# A nanobody interface on a YbaB/EbfC family protein

The target, a YbaB/EbfC family DNA-binding protein from Actinomycetes: MVDVMGRTPEEFEEMLNAQIAEAERKAAAMNEFVATLESARVTGFDSRREVEVEVNQEGTMTRVSIDDEALEGSTSDLEEAIMEAYSDAGKNMSRFLREQGHRQFGGGDSAMGEFVDQISSRLEQLGR

The starting nanobody (VHH): EVQLVESGGGLVQAGGSLRLSCVASGITIGSYMMAWYRQPPGNERDWVATIMRLGTFYADSVKGRFTVSRDNAKNTLYLQMNSLEPEDTATYYCWDLRRNIWGQGTLVTVSS

The two are predicted to dock like this:
Amino acid sequence: MVDVMGRTPEEFEEMLNAQIAEAERKAAAMNEFVATLESARVTGFDSRREVEVEVNQEGTMTRVSIDDEALEGSTSDLEEAIMEAYSDAGKNMSRFLREQGHRQFGGGDSAMGEFVDQISSRLEQLGR
Amino acid sequence: EVQLVESGGGLVQAGGSLRLSCVASGITIGSYMMAWYRQPPGNERDWVATIMRLGTFYADSVKGRFTVSRDNAKNTLYLQMNSLEPEDTATYYCWDLRRNIWGQGTLVTVSS
Repeated sequence: MVDVMGRTPEEFEEMLNAQIAEAERKAAAMNEFVATLESARVTGFDSRREVEVEVNQEGTMTRVSIDDEALEGSTSDLEEAIMEAYSDAGKNMSRFLREQGHRQFGGGDSAMGEFVDQISSRLEQLGR
Repeated sequence: EVQLVESGGGLVQAGGSLRLSCVASGITIGSYMMAWYRQPPGNERDWVATIMRLGTFYADSVKGRFTVSRDNAKNTLYLQMNSLEPEDTATYYCWDLRRNIWGQGTLVTVSS
């Protein structure tokens, strides 16, 4: 009652079921991560916290909020505050995605780890 | 029916080039995230490249040699592979990450 590899029918079935279960687990983890990426929104602030910028996972500004105090300076001051807030939002999104990547893949999936690291690095460059 | 169909694989000598195509049918691949993976003989699938609105991203093992691109008018994802090495031998799959749809794969064999 063994196959060509010396396995009993019961051992072969157990091995096949384990491979199927692992594939399903990997697919589910990937789907959850993609859903997290597509829905993710984080914010950042300038150093005085007078300007808030929201970004998505692509680095798109999805919302800008400017306190009245930010309007008391020059236009150059405001421009600088907006760029600072955008850069901060990118760094916060990078941190969020690294945390989600670790949670979903346990830090042991080097292929997905490389992807997460590269997208995160790009997000850290926003506003520059 | 929704399908991704890869083509362009084959046998090539080390140092050569190939361009893989992934044509979608039944869906529009204008999504933000499409990827190439590869499965070397006897091994698990490895990530190769991803294209999204933020840009293109590559595994360290292929960076500088491979280029992913997309032609939305032709509903096609491309992988240009240059300076091929025997270690690049694998079945290459395209993947629509958003819809979790894989192609059937195309075999690339790089001989020394």

The site comprised two helical stretches of the target, one carrying M30, N31, V34, L37 and E38 and the other running from A111 through F115 to R122, together with a loop bearing Q57, E58 and T60. The starting binder met the first stretch mainly with CDR3, the loop with CDR2, and the second stretch with both CDR2 and framework residues. Numbering is sequential along each chain and follows no antibody scheme.

All structures and binding outcomes here were computational estimates, and none was measured. Each candidate was made from, and compared with, the best design so far, called the incumbent.

## CDR2 at the F115 helix and the E58 loop

The first candidate carried F57L in CDR2, and predicted affinity decreased. The binder's F57 had lain against target F115, Q118, I119 and R122, whereas the leucine version could not be placed reliably on the target. Losing the broad aromatic surface may have mattered in this background, but there were no trustworthy new contacts to check.

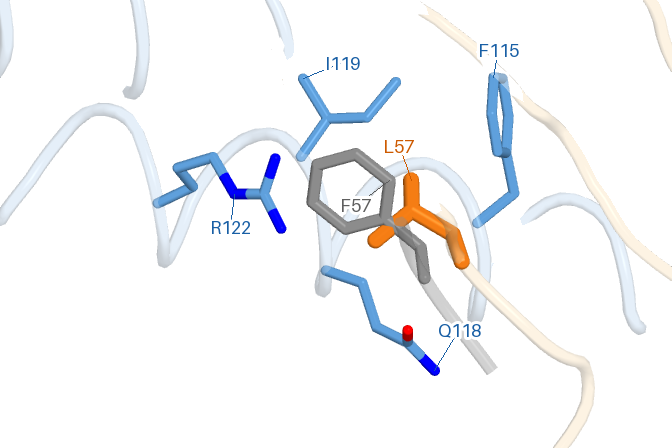
The F57L change, with the old side chain in gray, the new one in orange, and target F115, Q118, I119 and R122 in blue. Here and below, any dashes link polar atoms that lie close in one sampled model; the discussion ignores those that don't recur across predictions.

With G55T, also in CDR2, predicted affinity increased. Glycine had only grazed target R122. Threonine packed against it and hydrogen-bonded to target E58, including through the backbone. Its hydroxyl and methyl groups plausibly suited a spot between a carboxylate and the long stem of an arginine.

Elsewhere, binder W47 and D60 gained contact with target Q118. Binder E44 lost its salt bridge to target K26, and binder L54 lost its packing on target E58 and its backbone hydrogen bond to R122. The G55T design became the incumbent.

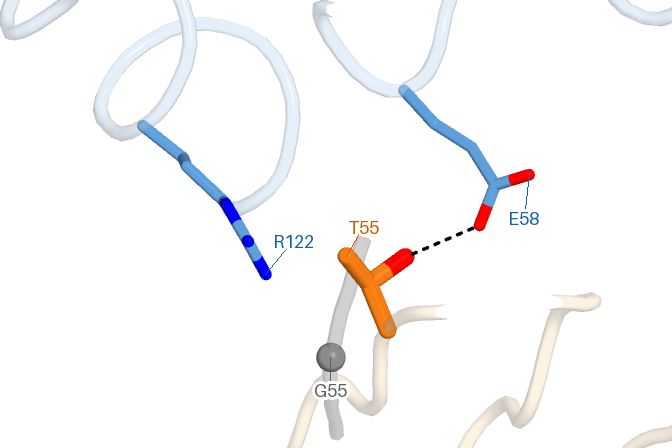
G55T, shown with target E58 and R122.

Pairing Y32N in CDR1 with T50A in CDR2 lowered predicted affinity. Binder Y32 had just brushed target E38, and asparagine found no stable partner. Alanine at position 50 still touched target F115, as threonine had. These small differences did not clearly explain the decrease, and neither change could be blamed alone.

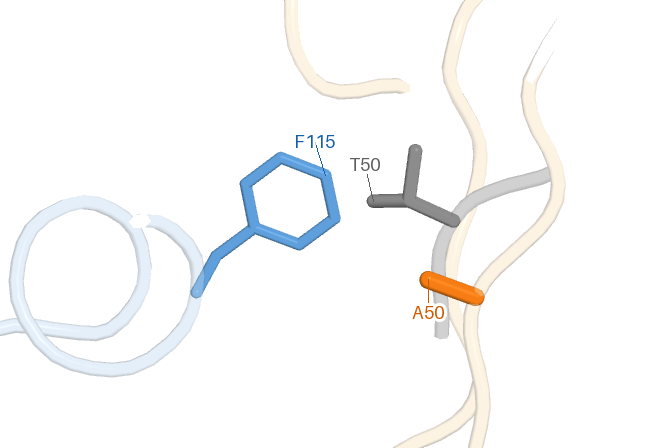
T50A beside target F115.

## CDR1, CDR3 and the V34 helix

M33W in CDR1 decreased predicted affinity. Methionine had rested on target L37, while tryptophan spread across V34, L37, E38, Q57 and F115. Binder L54 regained its packing on target E58, but binder M52 lost target F115. The bulky indole may have crowded a neighbor out of place, a reminder that touching more of the target need not mean fitting it better.

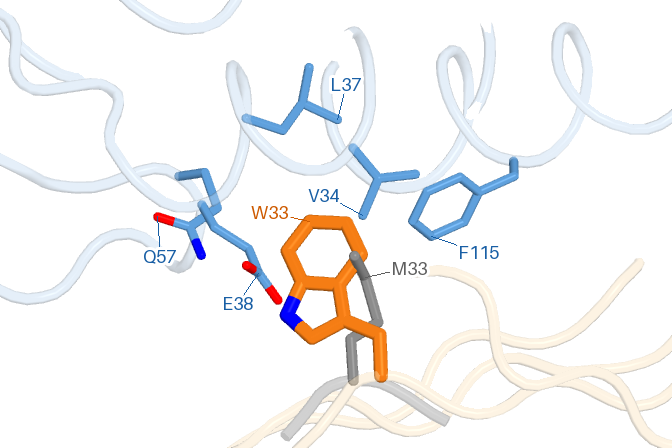
M33W among target V34, L37, E38, Q57 and F115.

The next candidate introduced L97H in CDR3, and predicted affinity fell sharply. Leucine had made a nonpolar contact with target V34, and the histidine version yielded no dependable binding geometry. A rigid, polar ring may have been hard to accommodate beside that valine, although this did not establish that leucine itself was needed.

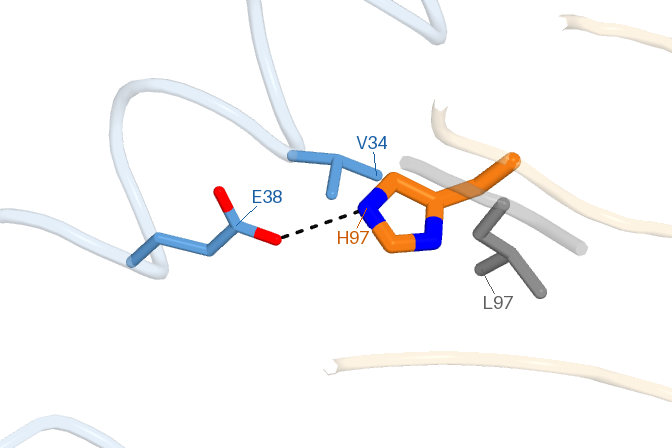
L97H near target V34 and E38.

M33Q/T55E, spanning CDR1 and CDR2, brought a large decrease in predicted affinity. In the incumbent, binder M33 had contacted target L37, and binder T55 had engaged target E58 and R122. The new complex was too uncertain to read. Glutamate would have put a negative charge near target E58, making repulsion a reasonable suspicion, but its effect could not be separated from that of the glutamine.

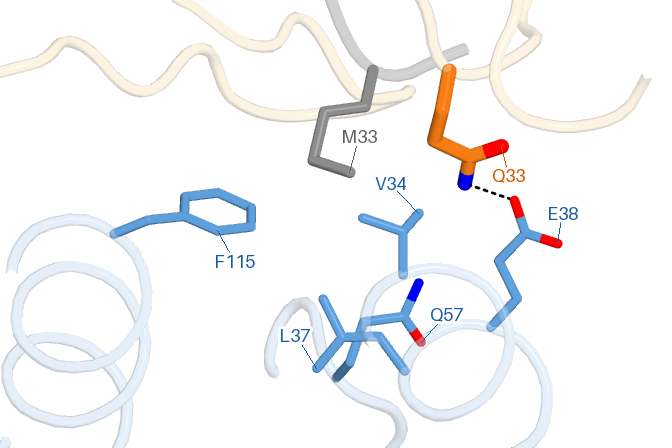
M33Q with target V34, L37, E38, Q57 and F115.

## The surface around F115 and M30

Predicted affinity decreased with M52L in CDR2. Methionine had reached target E58, F115 and I119, but leucine kept only E58, against which binder L54 also packed again. Both side chains are hydrophobic, so shape was the likelier cause: the longer, unbranched methionine could apparently reach the helix where leucine could not.

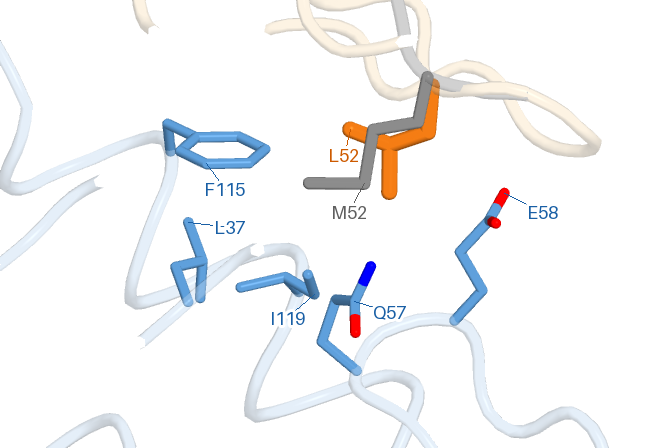
M52L with target L37, Q57, E58, F115 and I119.

F57L/W95Q combined changes in CDR2 and CDR3, and predicted affinity increased. Binder L57 retained target F115, Q118 and I119 but gave up R122. Binder Q95 only skimmed target M30, where tryptophan had packed, and binder M52 lost target F115.

This thinner packing did not explain the gain. F57L alone had been unfavorable in the starting design, but here it came with both W95Q and the earlier G55T, so no single change could take the credit. Both new changes joined G55T in the incumbent.

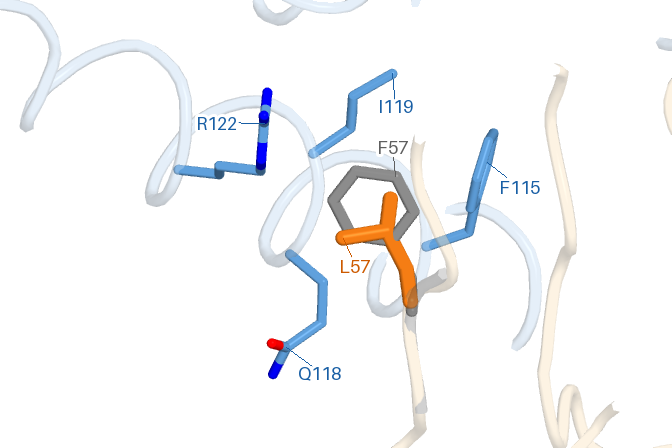
F57L against target F115, Q118, I119 and R122.

M33W/L57W put tryptophans into CDR1 and CDR2, and predicted affinity dropped steeply. Binder M33 had been touching target L37 and E38, and binder L57 had covered target F115, Q118 and I119. No reliable arrangement emerged for the new pair. Excess bulk was a plausible reason, consistent with the earlier M33W result, though L57W was never tested alone.

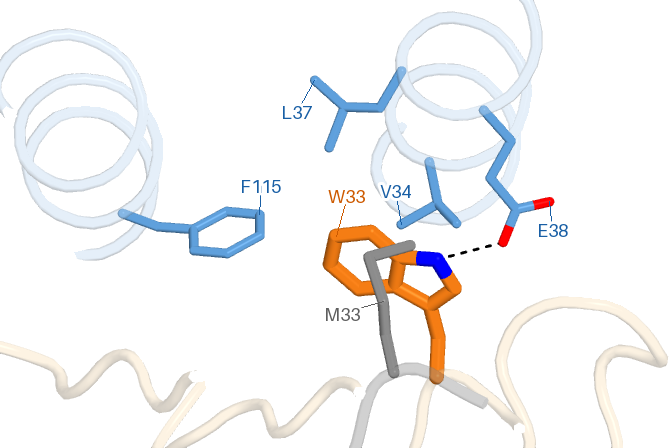
M33W alongside target V34, L37, E38 and F115.

For T50V/Q95E, in CDR2 and CDR3, the decrease in predicted affinity was large. Binder T50 had sat against target F115 and binder Q95 at the edge of target M30, but the candidate's placement was uncertain. Valine replaced a hydroxyl with a methyl, and glutamate added a charge near a nonpolar side chain. Either could have been costly despite the nearly unchanged shapes.

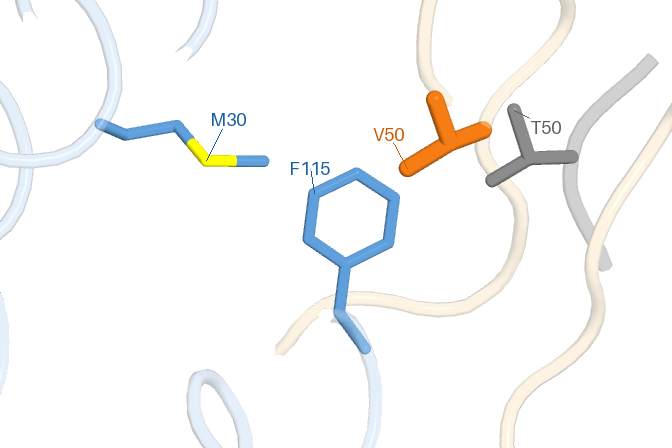
T50V with target M30 and F115.

T50Y on its own greatly decreased predicted affinity. Tyrosine kept the contact with target F115 and added M112. Binder Y58 gained a backbone hydrogen bond to target Q118, and binder D60 packed against target E114. However, binder W47 came away from target A111 and Q118, and binder M33 from target L37. The large ring seemed to gain its own contacts at the expense of the surrounding fit.

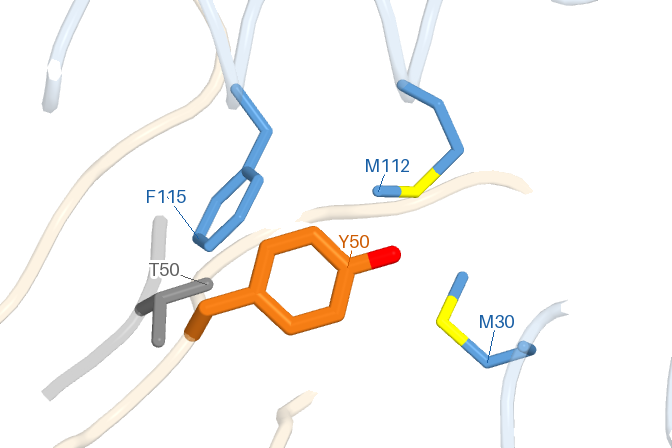
T50Y with target M30, M112 and F115.

## CDR3 along the helix from A27 to E38

With Q95R in CDR3, predicted affinity went down. Arginine, like glutamine, made only glancing contact with target M30. Meanwhile, binder M33 and R98 lost their packing on target E38, and binder L97 lost target V34. The longer, charged side chain may have disturbed how the loop sat while finding no partner of its own.

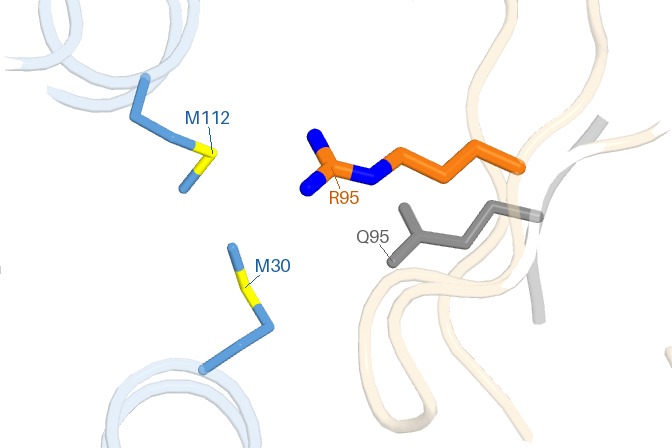
Q95R near target M30 and M112.

Further along CDR3, R98H raised predicted affinity. The incumbent's arginine had packed against target E38, though without the salt bridge seen in the starting design. Histidine kept that packing and added a hydrogen bond to E38. Its shorter, less flexible side chain probably presented a donor at a suitable distance from the carboxylate. H98 was carried forward.

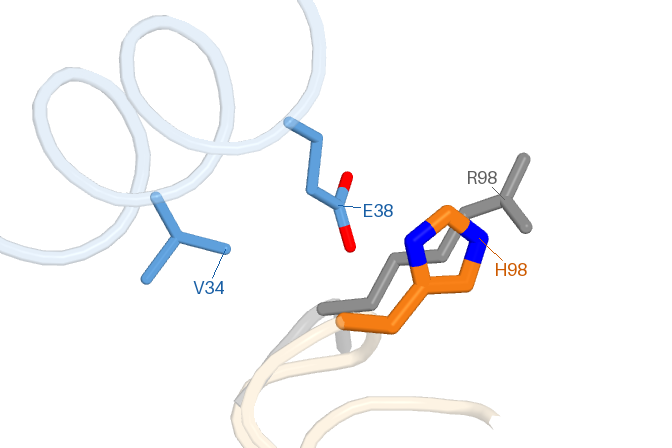
R98H beside target V34 and E38.

The candidate with N100F, also in CDR3, showed a sharp decrease in predicted affinity. Asparagine had hydrogen-bonded to target N31, whereas phenylalanine lay against target A27 and M30. A phenyl ring cannot reproduce the pairing of two amides, and the new nonpolar contact apparently did not compensate.

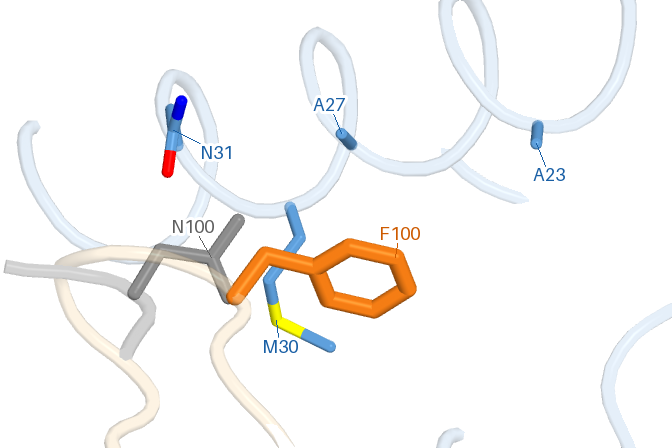
N100F with target A23, A27, M30 and N31.

## The tip of CDR2 at E58

L54F in CDR2 left predicted affinity essentially unchanged. Leucine had made a backbone hydrogen bond to target E58, which phenylalanine preserved while also packing against that residue. The added contact brought no evident benefit, and the incumbent stayed.

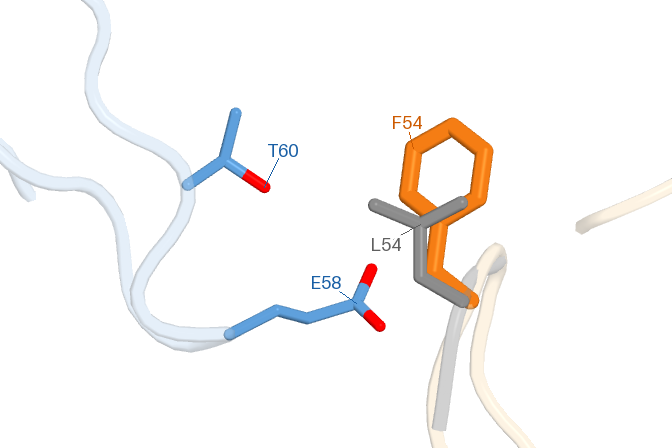
L54F beside target E58 and T60.

With L54V, predicted affinity again held about steady. Valine likewise kept the backbone bond and packed on target E58. Similar results from side chains of different sizes suggested that this position worked mainly through its backbone. L54 was retained.

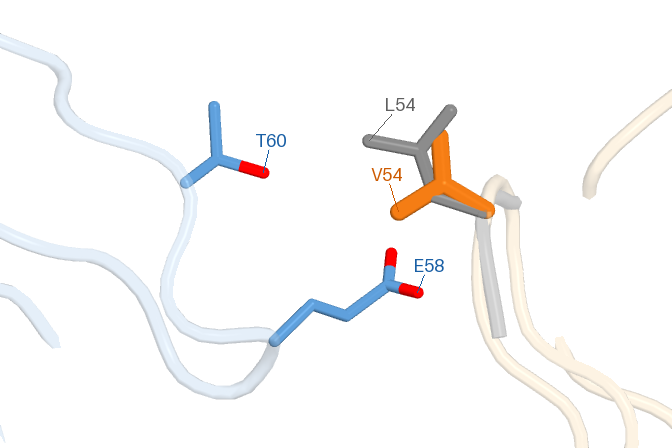
L54V beside target E58 and T60.

## CDR3 opposite V34

L97S in CDR3 increased predicted affinity. Leucine had packed against target V34, which serine scarcely reached. Binder M33 shifted from target L37 and E38 to F115, and binder Y37 lost contact with target A111. The contacts alone did not account for the gain. Taken with the histidine result, it suggested that a small side chain let the neighboring loops settle more comfortably. S97 entered the incumbent.

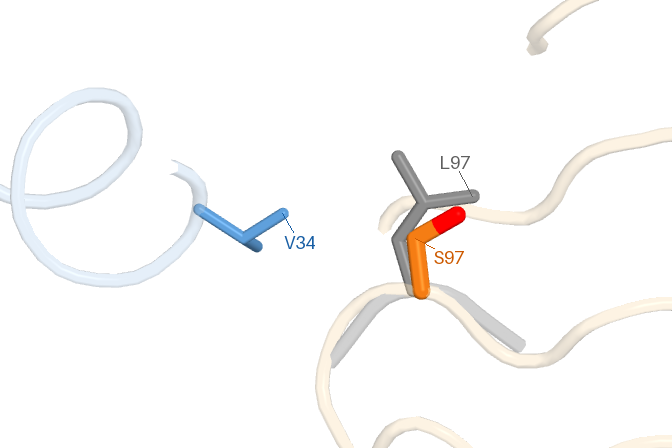
L97S opposite target V34.

## The assembled interface

The best design overall carried G55T/F57L/W95Q/L97S/R98H. Its predicted affinity was far higher than that of the starting nanobody, and its interface was modelled with confidence.

Its sequence: EVQLVESGGGLVQAGGSLRLSCVASGITIGSYMMAWYRQPPGNERDWVATIMRLTTLYADSVKGRFTVSRDNAKNTLYLQMNSLEPEDTATYYCQDSHRNIWGQGTLVTVSS

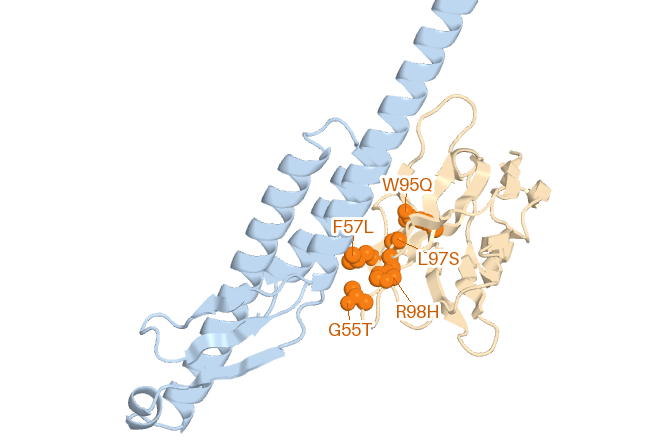
The whole final complex, with the target in pale blue, the binder in pale orange, and side chains that differ from the start as orange spheres.

## What this target wants from a binder

The predictions favored moderately sized side chains around target F115 and I119. In the final model, binder M33, T50, M52 and L57 covered this patch alongside the framework's W47, while framework D60 and K63 hydrogen-bonded to target Q118. Flexible methionine was preferred to tryptophan at binder position 33 and to leucine at 52, and threonine to tyrosine at 50. Leucine at 57 was favored only in company with T55 and Q95, and neutral glutamine fared better than arginine at 95.

Around that center, the predictions favored well-placed hydrogen bonds: binder T55 and the neighboring CDR2 backbone to target E58, binder H98 to target E38, and binder N100 to target N31. A small serine suited binder position 97, while 54 tolerated each hydrophobic side chain tried.

The predictions argued against aromatic rings at binder positions 33, 50, 97 and 100. Less certainly, because those changes came in pairs, they also argued against glutamate at 55 or 95. Higher predicted affinity tended to come with compact side chains and suitable polar partners, and extra packing alone was a poor guide.